The target is bacterial holo-[acyl-carrier-protein] synthase: MIFGVGIDLVEIGRIETILKKWEEKFLCRIYSAEEIRYCNQRARPAVHFAARFAVKEAFLKAIGLGMGGGVRFRDIETIHDERGKPVLKLAGGASSFLEAHEIRAVHLTISHTNAHATAIVILER

The starting design is a 64-residue minibinder: GLSAAEAAARLAELREFTRDVLALMGLPAEGVPDNPDAEIPPELAAVVRFMINYFKELVREEQQ

Predicted starting complex, target first:
């Protein structure tokens, strides 16, 4: 049974602008250390930062922003499995939310163009 | 502690950062005034208050 669905679309140019202005303050407040390390190793880091921001937004939409107390952006981490597929790793308040609502499956997909990144998160009971 | 001027400057920076993140999220960012004494529009109050408090906690942790 679907508990929630979230979708988000992030303009990569806006990520580039906020990175120039806030630098490590933006990165450290939004992303995990591992996400920062991974994205900075890519040819165009802003694409990958935009994709991960879209994932965090999609997750927060799937659980509802008004219910997001105690859920940190950094707790909603995009990692990769052995095949290179992006998957969600949840910690802290995000993990606790899933347990409290008996969410048994989390699905993620990401797509991007040169200008935008998008993500869909589906939560199942 | 912080002086009143330092506290005000720090809150203004947090409001500016929050506004920029709200804009990135596609939310109405112009509802977050630079002036710390300015009133937040009621329809945005819950989201703005959550985001400011959230980032305030993260900044506090950075300084520990």

The target site is largely helical, with hydrophobic residues (Ile15, Ile18, Trp22, Phe26, Ile30, Phe53, Phe73) set among basic ones (Arg14, Lys21, Lys25, Arg29, Arg72, Arg74). The binder meets it with two helices. The first presents Phe17, Leu24, Met25 and several carboxylates, while the second brings Met51, Tyr54 and Phe55 against target Phe73.

All structures, and all gains or losses in binding, are computed rather than measured. Each candidate carries substitutions in the binder and is compared with the parent, the best design up to that point.

## Candidate 1

V21H, L24I and F50T together are computed to be strongly unfavorable. No reliable binding geometry emerges. In the parent, Leu24 nestles among target Arg14, Ile15, Ile18, Phe26 and Phe53. A β-branched isoleucine may fit this hollow poorly, especially with a polar histidine nearby.

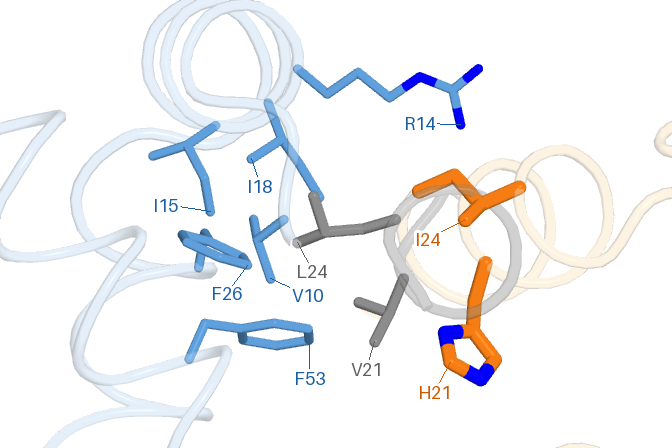
L24I and V21H, overlaid on the parent's pose near target Ile15, Ile18, Phe26 and Phe53, with old side chains gray, new ones orange and target residues blue. The close-ups each come from a single predicted structure, whose polar contacts are dashed; the text counts only contacts that most of the models share.

## Candidate 2

A23F, P42D and F50H are predicted to strengthen binding, and this candidate becomes the parent. Binder Phe23 keeps alanine's backbone hydrogen bond to target Arg14 and adds packing against it, a plausible gain because aromatic rings pair well with arginine. Binder His50 gives up the old contact with target Gly68, and position 42 has no consistent partner before or after.

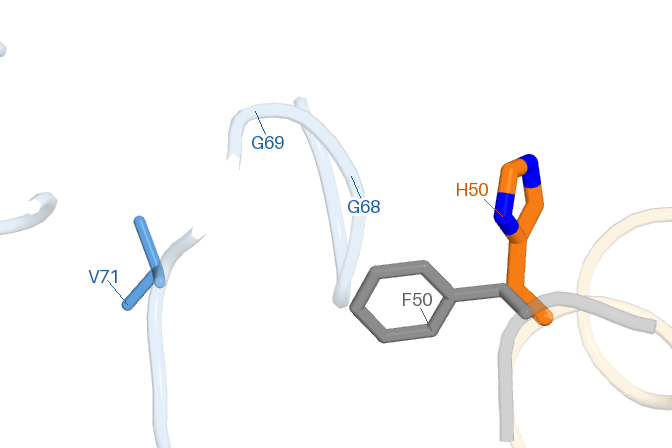
F50H beside target Gly68, Gly69 and Val71.

## Candidate 3

With E13I, F23V and M51I, the modelled interaction gets much weaker. The binder's placement becomes uncertain. Isoleucine cannot reproduce the salt bridge from binder Glu13 to target Lys25, and the other two branched replacements may lack the reach to pack against target Arg14, Met67 and Phe73.

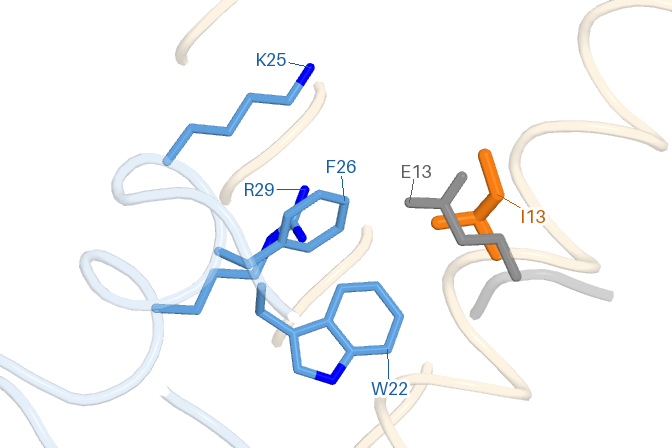
E13I with target Trp22, Lys25, Phe26 and Arg29.

## Candidate 4

The combination of L24V, M25H, G26L and E62Y is far inferior by the score. It yields no dependable model of the complex. Valine would fill less of the hollow occupied by binder Leu24, histidine replaces a flexible methionine lying against target Phe53 and Glu57, and tyrosine cannot keep the salt bridge to target Arg29.

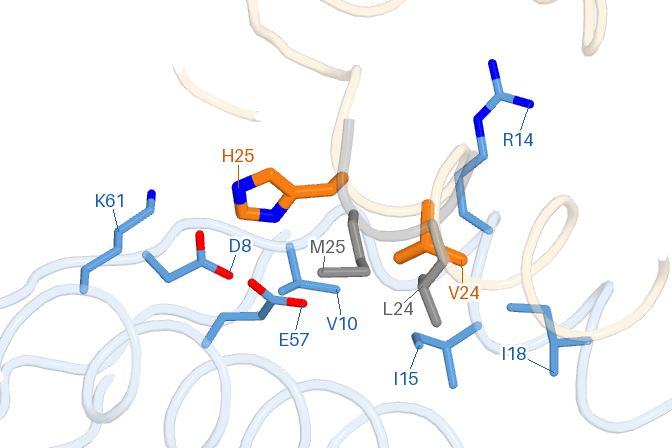
L24V and M25H near target Arg14, Ile15, Ile18 and Glu57.

## Candidate 5

F23K, D34E, M51F and I52Y are predicted to destabilize the complex. Binder Lys23 only grazes the like-charged target Arg14. Binder Phe51 keeps target Phe73 but exchanges Met67 for Arg29 and Ile30, while binder Tyr54 loses its packing and hydrogen bond to the target's Arg72 and Phe73 backbone, respectively. These shifts suggest a reseated second helix, although binder positions 34 and 52 remain out of contact.

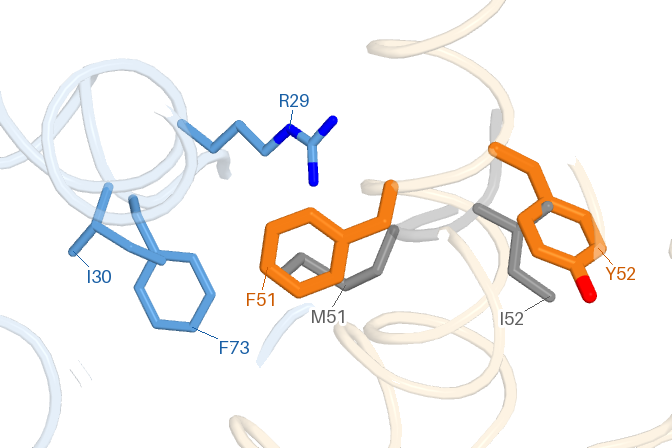
M51F and I52Y, with the parent overlaid on the new pose, and target Arg29, Ile30 and Phe73.

## Candidate 6

The set F23D, L27S, A45E and M51W is computed to be unfavorable. Despite its opposite charge, binder Asp23 holds target Arg14 only through the backbone hydrogen bond. Binder Trp51 touches target Met67 and Phe73 as methionine does, and the loop substitutions find no partner, so the lost ring at position 23 is a likely contributor.

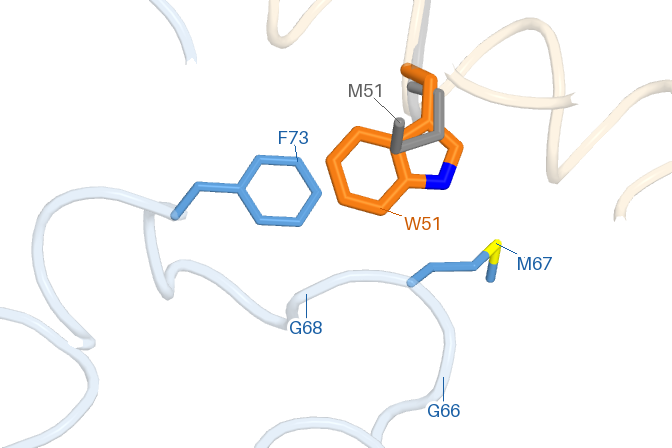
M51W beside target Gly66, Met67, Gly68 and Phe73.

## Candidate 7

E16Y, F17K, F23Y and M25L are predicted to weaken binding greatly. The binder has no well-defined placement. Replacing its Glu16 removes a salt bridge to target Lys21. Lysine at binder position 17 would also put a positive charge where phenylalanine rests among target Trp22, Lys25, Phe26 and Arg29, probably a poor match for these aromatic and basic neighbors.

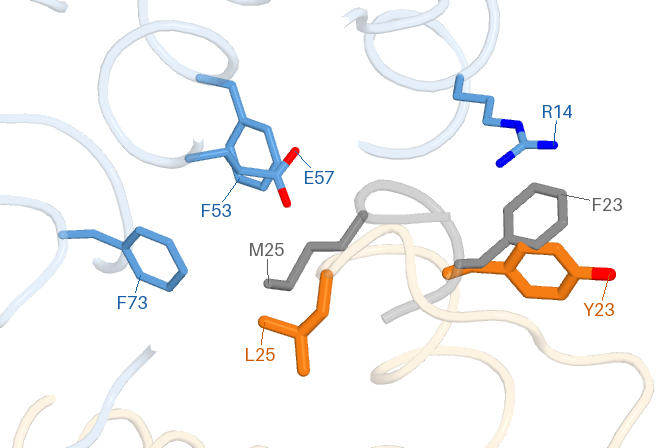
M25L and F23Y, overlaid on the parent's pose, with target Arg14, Phe53, Glu57 and Phe73.

## Candidate 8

With A4D, D34E, M51F and V59L, the modelled interaction gets stronger, and all four are carried forward. Binder Phe51 now lies against target Leu60 and Phe73, releasing Met67. Binder Leu59 packs against target Arg29, which valine scarcely reaches, and that arginine gains a salt bridge to binder Glu13 while losing contact with binder Phe55. Positions 4 and 34 stay off the interface, so improved packing is the likelier cause. Since M51F also appears in candidate 5, any benefit from it seems to depend on context.

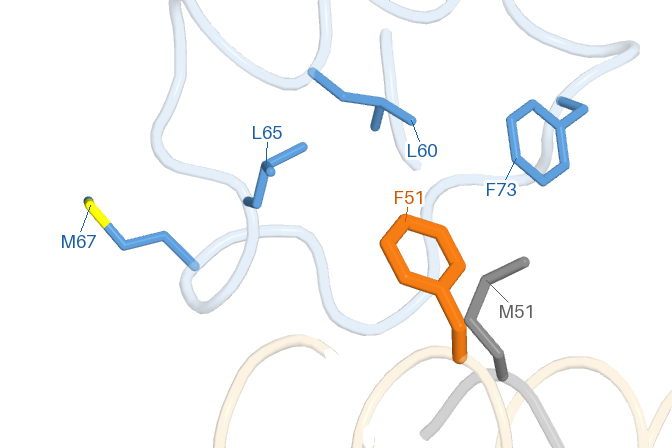
M51F among target Leu60, Leu65, Met67 and Phe73.

## Candidate 9

E16V, D20Y, Y54I and L59Q are predicted to destabilize the complex severely. No trustworthy pose remains. The parent's Glu16 and Asp20 both pair with target Lys21, and Asp20 also hydrogen-bonds to target Trp22. Both charges disappear here, along with the binder tyrosine that bonds to the backbone of target Phe73.

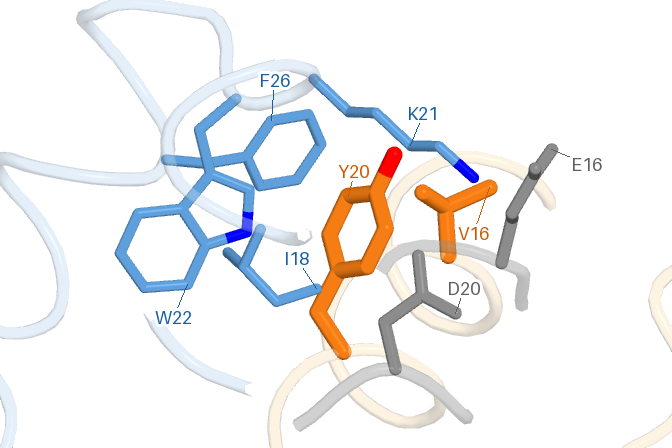
D20Y and E16V facing target Ile18, Lys21, Trp22 and Phe26.

## Candidate 10

The candidate bearing V47F, F51W and L59D is inferior by the score. Binder position 47 moves from target Leu65 to Met67, and binder Trp51 keeps target Phe73 but loses Leu60. Binder Asp59 trades packing for a salt bridge to target Arg29, yet binder Glu13 and Glu62 lose theirs, suggesting that the carboxylates compete for one partner.

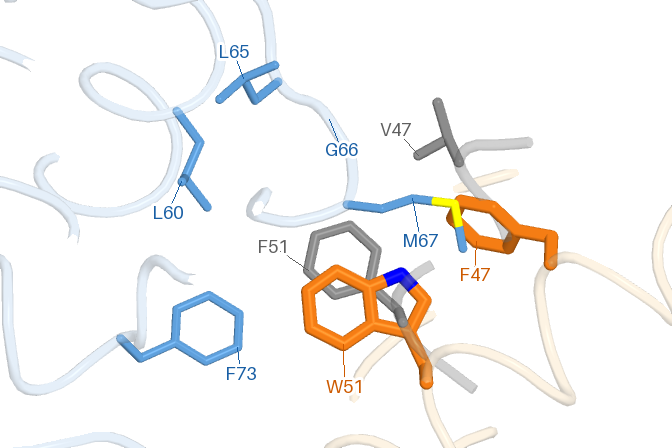
F51W and V47F with target Leu60, Leu65, Met67 and Phe73.

## Candidate 11

F23M, L24R, M25Q and L58A are computed to be highly unfavorable. The binder cannot be placed with confidence. Its Arg24 would bring a charge into a hydrophobic hollow beside target Arg14, glutamine would offer a polar surface to target Phe53 and Phe73, and alanine would probably fall short of target Arg29.

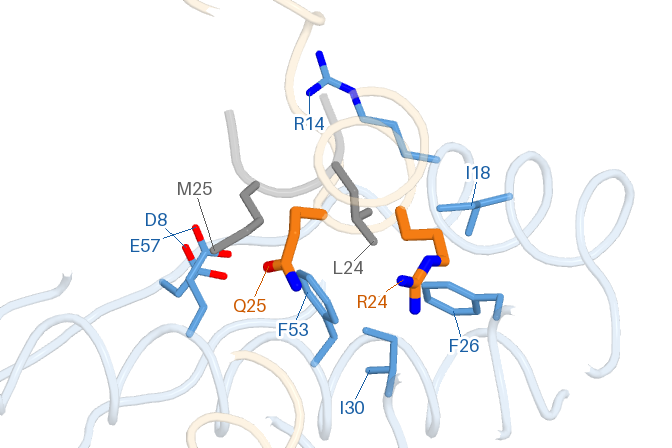
L24R and M25Q, overlaid on the parent's pose, near target Arg14, Ile18, Phe26, Phe53 and Glu57.

## Candidate 12

R15K, F23H, G31P and H50L are predicted to weaken binding. Binder His23 retains the backbone hydrogen bond to target Arg14 but loses the packing. New contacts from binder Leu50 and Tyr54 to target Met67 apparently do not compensate. Binder positions 15 and 31 make no lasting contact.

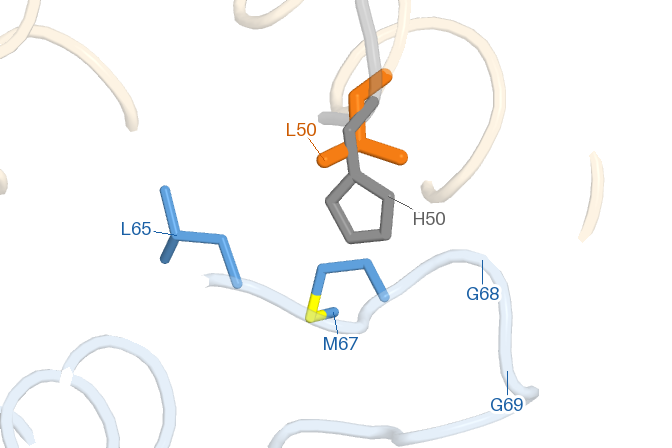
H50L beside target Leu65, Met67, Gly68 and Gly69.

## Candidate 13

A45D and I52Y are predicted to stabilize the complex, giving a new parent. Neither position consistently touches the target before or after substitution, so the contacts do not explain the gain.

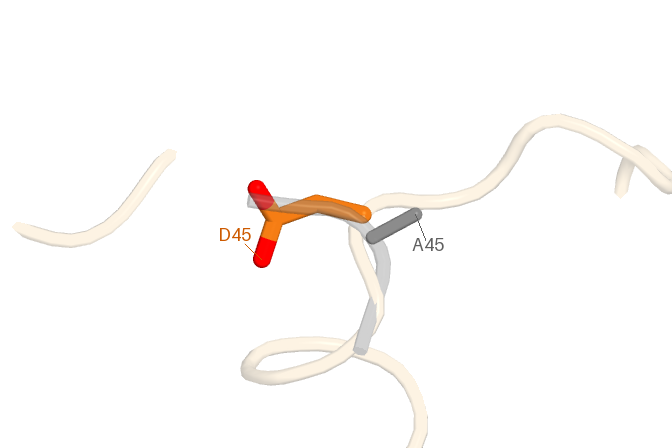
A45D, with no target residue near enough to be drawn.

## Candidate 14

After A5E, P41S and N53R, the modelled interaction gets far weaker. Of the new binder residues, only Arg53 reaches the target, pressing against the like-charged Arg72. Binder Tyr54 loses both its contact with that arginine and its hydrogen bond to target Phe73, and binder Glu13 loses its bridge to target Arg29. Repulsion between the neighboring arginines may unsettle the interface.

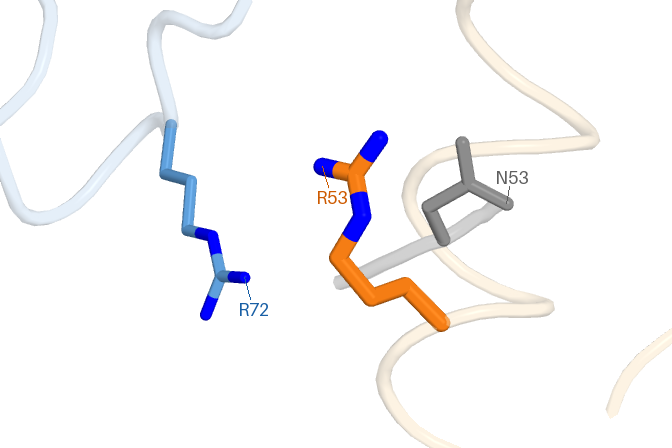
N53R beside target Arg72, with the parent overlaid on the new pose.

## Candidate 15

A8E, F23D, G31D and P33I give a candidate that is greatly inferior by the score. Binder Asp23 again keeps only the backbone bond to target Arg14. Nearby, binder Leu24 and Met25 lose target Ile18 and Phe73, respectively, although binder Val21 and His50 gain packing. The other substitutions lie off the interface but might alter the binder's own conformation.

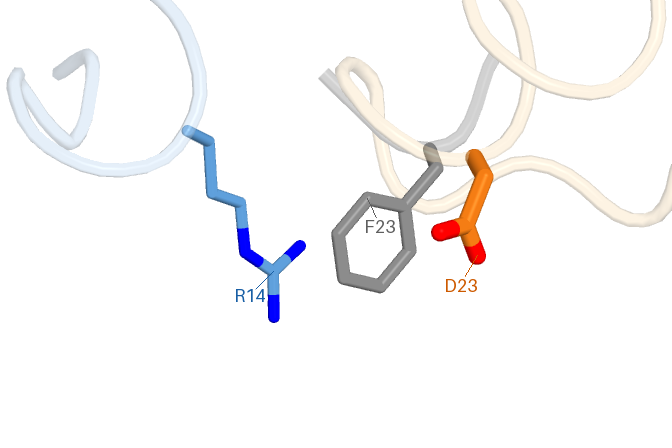
F23D beside target Arg14.

## Candidate 16

The pair F17W and D20N is predicted to weaken binding sharply. Although both changes are conservative, no convincing pose is found. Tryptophan may be too bulky for the space among target Trp22, Phe26 and Arg29, and asparagine cannot form a salt bridge to target Lys21. Either or both could be responsible.

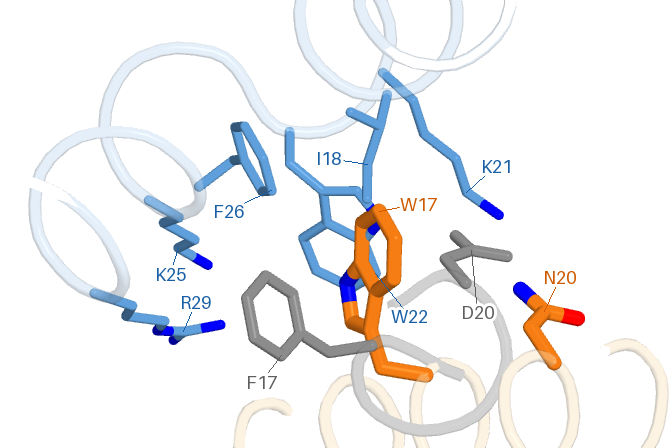
F17W and D20N, overlaid on the parent's pose, with target Lys21, Trp22, Phe26 and Arg29.

## The resulting design

Candidate 13 is the best overall and is far superior to the starting design by the score. It carries A4D, A23F, D34E, P42D, A45D, F50H, M51F, I52Y and V59L.

Its sequence is: GLSDAEAAARLAELREFTRDVLFLMGLPAEGVPENPDAEIPDELDAVVRHFYNYFKELLREEQQ

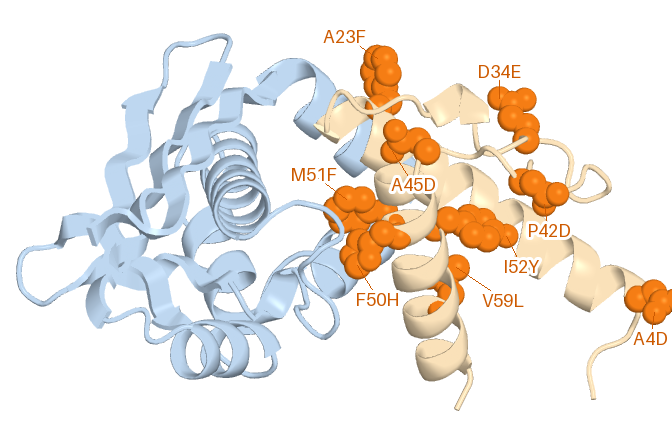
The final complex, with the target pale blue, the binder pale orange and side chains that differ from the start as orange spheres.

## What the target favors

Because the substitutions come in groups, preferences at single positions are inferences. On the binder's first helix, the predictions favor hydrophobic Phe17, Leu24 and Met25 against the target's aromatic and aliphatic surface, with Phe23 covering target Arg14. Carboxylates at binder positions 13, 16 and 20 complement target Lys21, Lys25 and Arg29.

On the second helix, they favor aromatic Phe51, Tyr54 and Phe55 around target Phe73, with the tyrosine bonding to its backbone. Binder Leu58 and Leu59 supply nonpolar packing against target Arg29, while binder Glu61 and Glu62 pair with target Arg72 and Arg29, respectively.

The predictions disfavor candidates that put β-branched or charged residues at binder position 24, polar ones at 25, tryptophan at 17 or 51, or a positive charge beside the target's arginines. Replacing binder Phe23 or removing the first helix's interfacial carboxylates likewise accompanies weaker predicted binding.